Researcher: The target is a GNAT family N-acetyltransferase from Nocardioides. The site comprises its N-terminal helix and neighbouring strands, loops and helices.

Target sequence: MTTDAEETLDEATTQTVEVEDGTLEIRLAVTAEDVDAAAHLFENELRPDAVRRFLGHSQHHLLLAYDDDHPVGMLTVIELTYPDRGTEMFIYDMRVAETHRGRGIGHALLDALEPLARDTFCESVWVVTGTGDKNAGARATFKSRGAEEDAERVRYSWRTKVE

Starting 88-residue minibinder: SEIFEEIYDELEARGFDEEEIEDFEEFIEEVRELYEEYKEEGMPKEEFIRRLVRLALDSLKELGKRHGSREVAEEFKEFFKYVLRKLQ

Structure prediction before any mutation:
């Protein structure tokens, strides 16, 4: 395979993909305007200071799927680099607008992640999703792509005290 | 070198404003350092290409954040592609 830096940058930042019932564009969000236009895809209200910090960190990436310049899907990923394991990518969130589900957009977003993972020397990708019915579609998508379930890990959390 | 002289000439020919030019010059100097490492220290070409693309991606995000416009970000991307093409 011939490695082409120009093509690789294009793949990591913009792809045109065919899905059921049409063509979508998947683009890497690089401005606050990009993120703000996709606010309806986030579960909670966007926080402007968090958006700016997200974009200012080279390890944070947001891929957006557009139907005629309207965001209809998103994939948020964070690079995690460990001194003894290298780099992994954590999928923080993936959403496809209800009106556009069932067209393969989730698969397209995951496919678009591959060039970025390759170019960051990423060795693995992982995601945490809920066990309830509303996440069944996401779980099916990950399983169909060969993801292995890790049922032996437990997530602990606690609130921090801000003084 | 002649390649970087051509890159600077192209930067000036594209009509970016002074602030944009300063940001591109910073990118170009980082690229120069990586290119010298590649040429002088035996870095595999595939690794060089990946690191070069990473520099362009990081710079695109930084410039997009700093200048705030999708149109400007696309202009940055086109110049980065020119640089990548010259070095591979």
């Amino acid at each position: 395979m011939t490695t082409d830096a120009e093509e690789t940058l294009d793949e990591a930042t913009t792809q045109t993909v065919e899905v059921e019932d049409g063509t979508l564009e998947i683009r890497l969000a690089v401005t606050a305007e990009d993120v703000d236009a996709a606010a309806h895809l986030f579960e909670n209200e966007l926080r402007p200071d968090a958006v700016r910090r997200f974009l200012g960190h080279s390890q944070h990436h947001l891929l957006l799927a557009y139907d005629d310049d309207h965001p209809v899907g998103m994939l948020t990923v964070i690079e995690l680099t460990y001194p003894d394991r290298g780099t992994e990518m954590f999928i923080y969130d993936m959403r496809v607008a209800e009106t556009h589900r069932g067209r393969g957009i989730g698969h397209a977003l995951l496919d678009a992640l591959e060039p970025l993972a390759r170019d960051t020397f990423c060795e693995s990708v992982w995601v945490v999703t809920g066990t309830g019915d509303k996440n069944a579609g996401a779980r099916a998508t990950f399983k169909s792509r060969g993801a292995e379930e890790d049922a032996e890990r437990v997530r602990y959390s606690w609130r921090t005290k801000v003084e | 070198s002649e390649i970087f002289e051509e890159i600077y000439d192209e930067l000036e020919a594209r009509g970016f404003d002074e602030e944009e030019i300063e940001d591109f010059e910073e990118f170009i100097e980082e690229v120069r350092e990586l290119y010298e490492e590649y040429k002088e220290e035996g870095m595999p070409k595939e690794e060089f290409i990946r690191r070069l693309v990473r520099l362009a991606l990081d710079s695109l995000k930084e410039l997009g954040k700093r200048h705030g416009s999708r149109e400007v970000a696309e202009e940055f991307k086109e110049f980065f592609k020119y640089v990548l093409r010259k070095l591979q």

Modeller: All structures and outcomes here are computed, so they are plausible expectations that no measurement has confirmed. Binder helices 3 and 4 face the target, setting nonpolar side chains against its A5, L9, L28 and V30, and basic ones against its acidic residues.

Researcher: Which way does I49->D shift predicted affinity?

Modeller: Neither way; it is likely unchanged. In helix 3, isoleucine rests against target T3 and A5, while aspartate keeps only A5. This position seems not to need a hydrophobic side chain. The starting design stays.

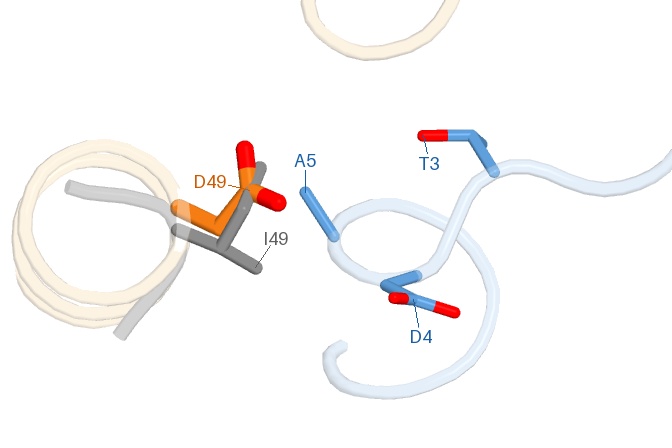
I49->D by target T3, D4 and A5, with the old side chain gray, the new orange and target residues blue. These views use one predicted model apiece and draw its polar contacts as dashes; a bond that most other predictions lack is treated as absent in the text.

Researcher: How would you describe the impact of L84->I on binding?

Modeller: Negative, most likely. Leucine in helix 4 reaches target A5 and L9, but isoleucine reaches only A5. Branching nearer the backbone may fit this patch less well, so leucine stays.

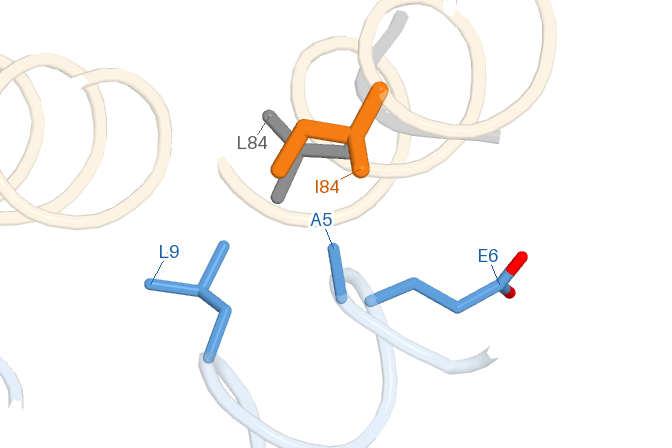
L84->I by target A5, E6 and L9.

Researcher: What does I49->M/D58->S/R70->E do to the strength of the complex?

Modeller: It is predicted to weaken it, and is dropped. Originally, binder I49 touches target T3 and A5, binder D58 grazes target S58, and binder R70 pairs with target D34. Glutamate might repel that aspartate, but the variant cannot be placed reliably, so its contacts are unknown.

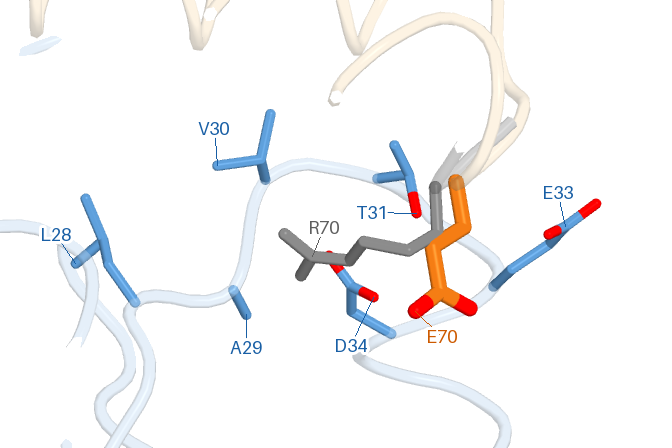
R70->E by target V30, E33 and D34.

Researcher: How does R50->T/K81->R/L84->I change affinity?

Modeller: The prediction is that it falls. Threonine keeps target F121 and adds D119, while arginine retains the salt bridge to target D10 and adds one to E6. Isoleucine again loses target L9 and, being unfavorable alone, may explain the decline. None is kept.

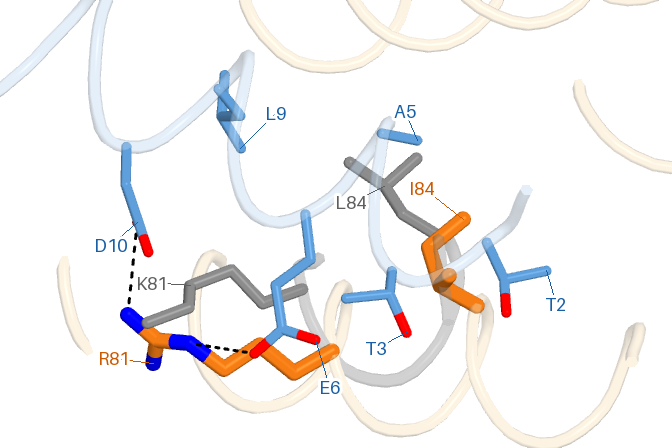
K81->R and L84->I by target A5, E6, L9 and D10.

Researcher: Predict the direction in which G64->S shifts affinity.

Modeller: Neither direction; little change is expected. Glycine in helix 3 skims target V30 and T31. Serine settles against V30, but binder K65 loses its backbone hydrogen bond to that residue, perhaps cancelling the benefit. Glycine stays.

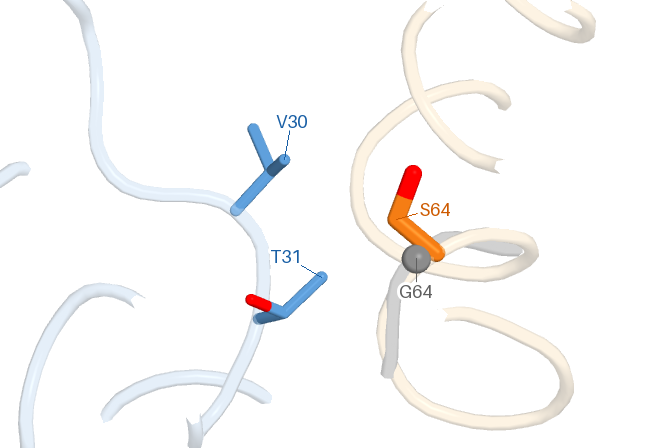
G64->S by target V30 and T31.

Researcher: What is the impact of K65->N/S69->K/V72->D on binding?

Modeller: Positive, by prediction, making this the best design so far. Asparagine keeps the backbone hydrogen bond to target V30, gives up packing on G56 and bonds to the backbone of target R52. Binder K69, in a loop, only brushes the target, and position 72 has no lasting contact before or after. The new bond may help, but no mutation is isolated.

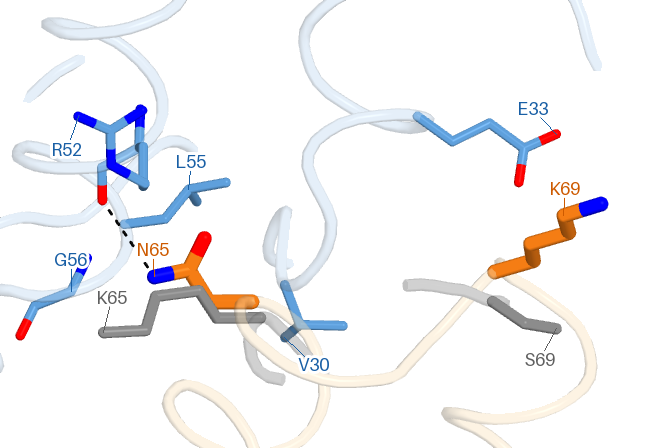
K65->N and S69->K by target V30, E33, R52 and L55.

Researcher: What does L57->I do to the complex's strength?

Modeller: Nothing notable is predicted. Leucine in helix 3 lies against target L9, whereas isoleucine sits loosely among target L9, A12, T13, L28 and L116. That largely nonpolar pocket seems to accept either. Leucine stays.

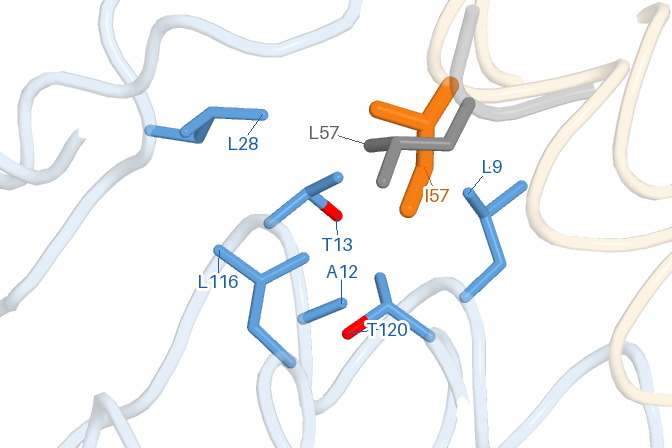
L57->I by target L9, A12, L28 and L116.

Researcher: How does I49->F/K61->L/G68->L change affinity?

Modeller: It lowers predicted affinity sharply, and is discarded. Leucine at 61 touches target L28 and V30 but cannot replace lysine's hydrogen bonds to target H61 and the S58 and H60 backbones. Phenylalanine loses target A5, and leucine at 68 merely grazes target A32. The lost bonds are a plausible cause, though untested separately.

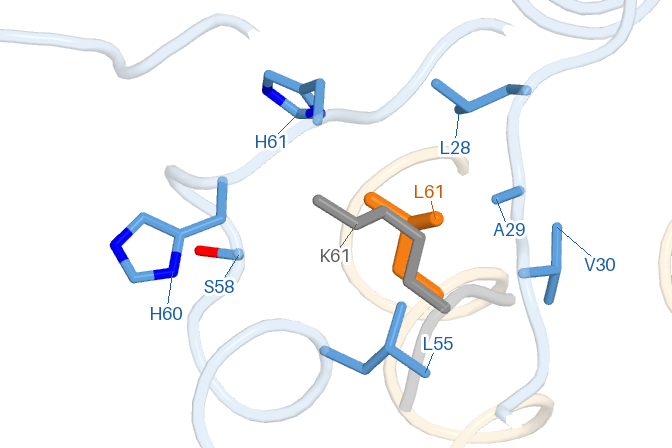
K61->L by target L28, S58, H60 and H61.

Researcher: Which way does I49->L move affinity?

Modeller: Neither way, in the prediction. Leucine loosens isoleucine's contact with target A5, again suggesting that this contact matters little. Isoleucine stays.

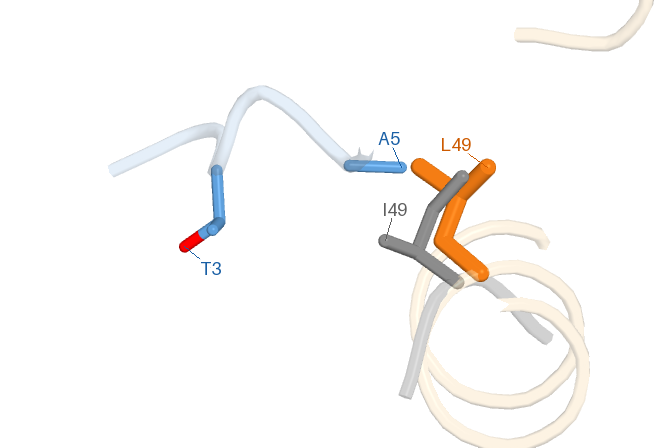
I49->L by target T3 and A5.

Researcher: How would you describe the impact of L60->Y?

Modeller: Positive for predicted binding, and it is carried forward. Leucine in helix 3 meets target V30, while tyrosine spans both V30 and T13. The larger ring probably fills the space between them, outweighing the hydrogen bonds lost to target R52 and E33.

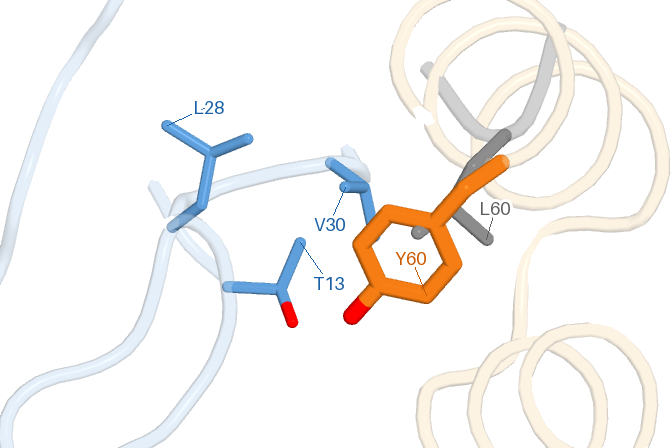
L60->Y by target T13, L28 and V30.

Researcher: What does Y60->H do to the complex?

Modeller: It is expected to weaken it. Histidine keeps target V30 but loses T13, suggesting that a smaller, more polar ring cannot cover both. Tyrosine stays.

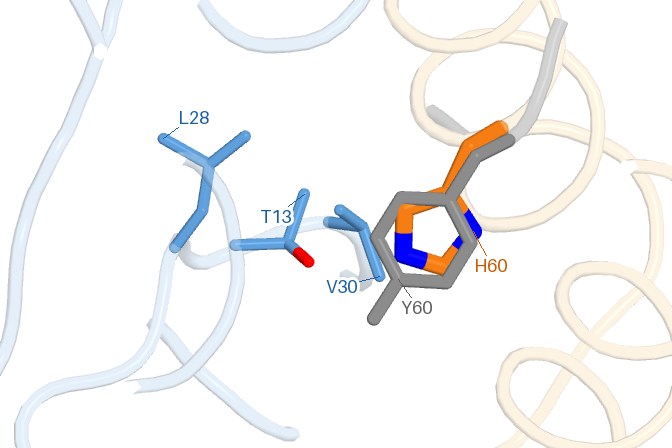
Y60->H by target T13, L28 and V30.

Researcher: How does K61->Y/N65->G/R70->Q change affinity?

Modeller: Computed affinity drops steeply, so none is kept. Tyrosine retains hydrogen bonds to target H60 and H61 but loses the one to the S58 backbone. Glycine preserves the backbone bond to target V30, though it may loosen helix 3. Glutamine gives up arginine's salt bridge to target D34 and its bond to the L28 backbone. Any of these could contribute.

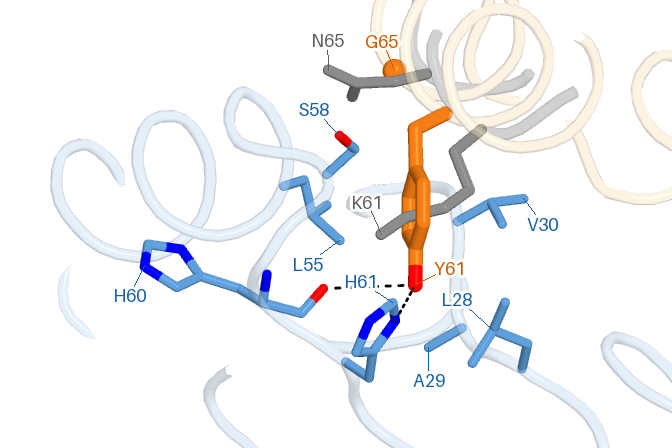
K61->Y and N65->G by target V30, S58, H60 and H61.

Researcher: Predict the direction in which K77->M shifts affinity.

Modeller: Downward, by prediction. Lysine in helix 4 forms a salt bridge with target D10 and hydrogen bonds with T13 and T14. Methionine only leans on target L9 and T13, which apparently cannot replace those polar links. Lysine stays.

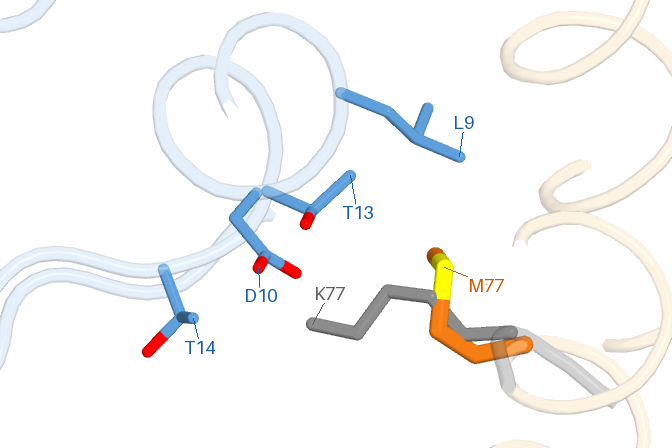
K77->M by target L9, D10, T13 and T14.

Researcher: What is the impact of F24->L on binding?

Modeller: Positive, as modelled, so it joins the best design so far. Neither side chain at this helix 2 position makes a persistent target contact, and binder K77 loses its bond to target T14. The contacts don't explain the gain.

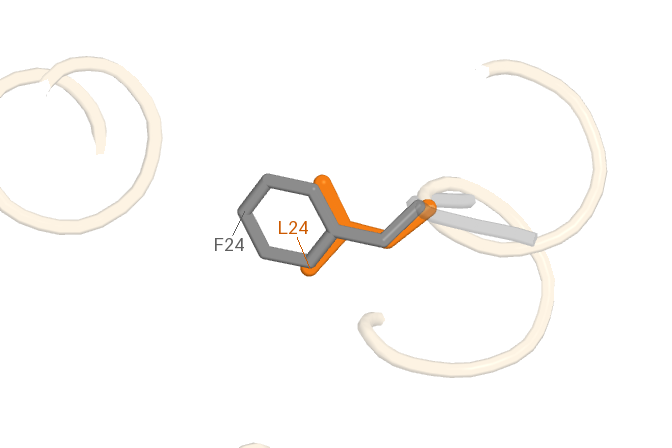
F24->L, with no target residue close enough to draw.

Researcher: What does V53->K/L57->I/K61->R do to the complex's strength?

Modeller: It is predicted to weaken it greatly, and is dropped. Lysine trades valine's packing on target A5 and T8 for salt bridges to E7 and D119, near the target's like-charged R118. Isoleucine moves from target L9 to A12 and D119, and arginine adds bonds to the backbones of target L55 and H57. Binder K81 and L84 also lose some packing, so the new polar links may come at the expense of fit along the target's N-terminal helix.

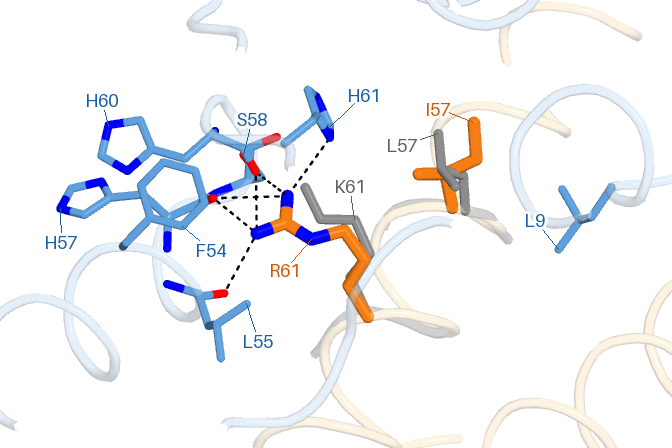
K61->R and L57->I by target L9, L55, H57 and H61.

Researcher: How does E20->M change affinity?

Modeller: It is expected to leave it unchanged. Neither residue engages the target steadily from this spot in helix 2, so glutamate stays.

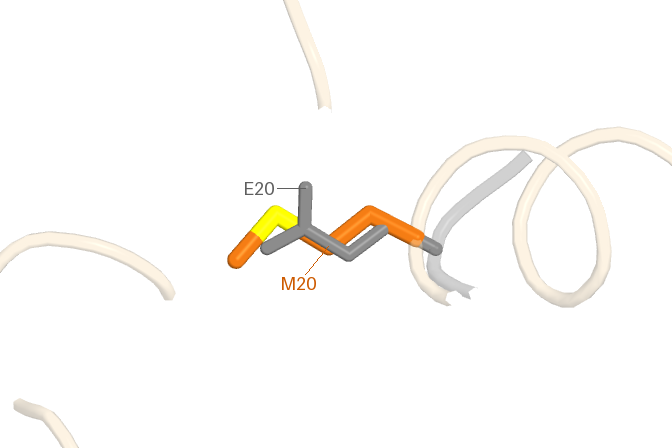
E20->M, with no target residue close enough to draw.

Researcher: Which way does Y60->L shift affinity?

Modeller: Downward, with a large predicted drop. Leucine holds target V30 but loses T13, and binder helix 4 sheds contacts with target E6 and L9. The bond to target R52 returns without rescuing it, supporting the idea that tyrosine's reach matters. Tyrosine stays.

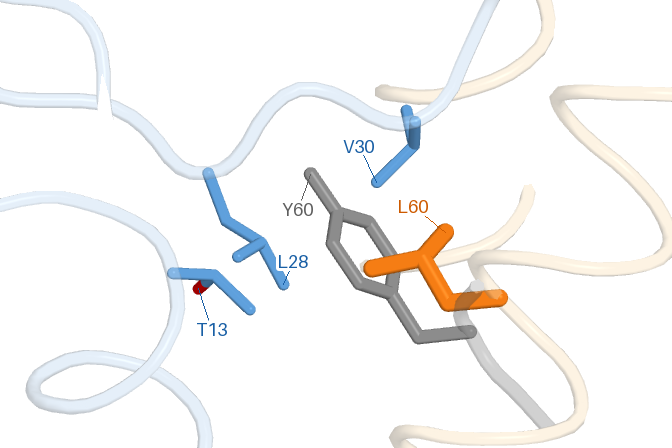
Y60->L by target T13, L28 and V30.

Researcher: Which design is best overall?

Modeller: The one carrying F24->L/L60->Y/K65->N/S69->K/V72->D, which is predicted to bind far better than the start and has a confidently modelled interface.

Its sequence: SEIFEEIYDELEARGFDEEEIEDLEEFIEEVRELYEEYKEEGMPKEEFIRRLVRLALDSYKELGNRHGKREDAEEFKEFFKYVLRKLQ

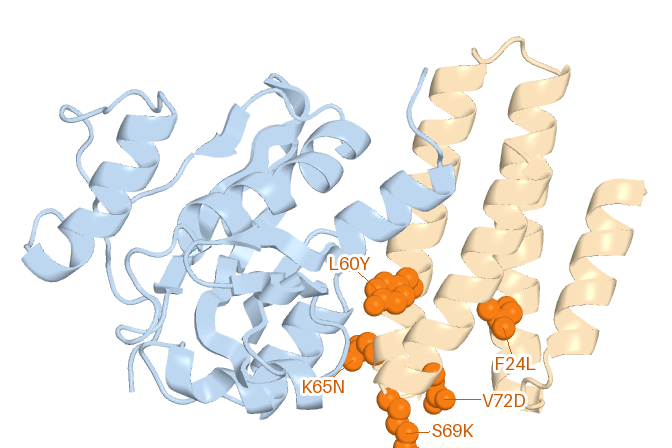
The final complex, with the target pale blue, the binder pale orange and side chains that differ from the start as orange spheres.

Researcher: What does this target want from a binder?

Modeller: The predictions favor an interface carried by helices 3 and 4. The clearest preferences are tyrosine at 60 spanning target T13 and V30, lysine at 77 pairing with target D10, and leucine at 84 reaching target L9. Around them, nonpolar binder V53, A56 and L57 cover the target's N-terminal helix, while binder R54, K81 and R85 pair with target E79, D10 and E6.

Lysine at 61, arginine at 70 and asparagine at 65 also look favored, though only from combined mutations. Leucine at 24 is favored for reasons the contacts don't reveal, and positions 20, 49, 57 and 64 tolerate the single changes tried. The predictions argue against shrinking residue 60, putting isoleucine at 84 or removing the charge at 77, and more tentatively against replacing binder K61 or R70 or placing a charge at 53.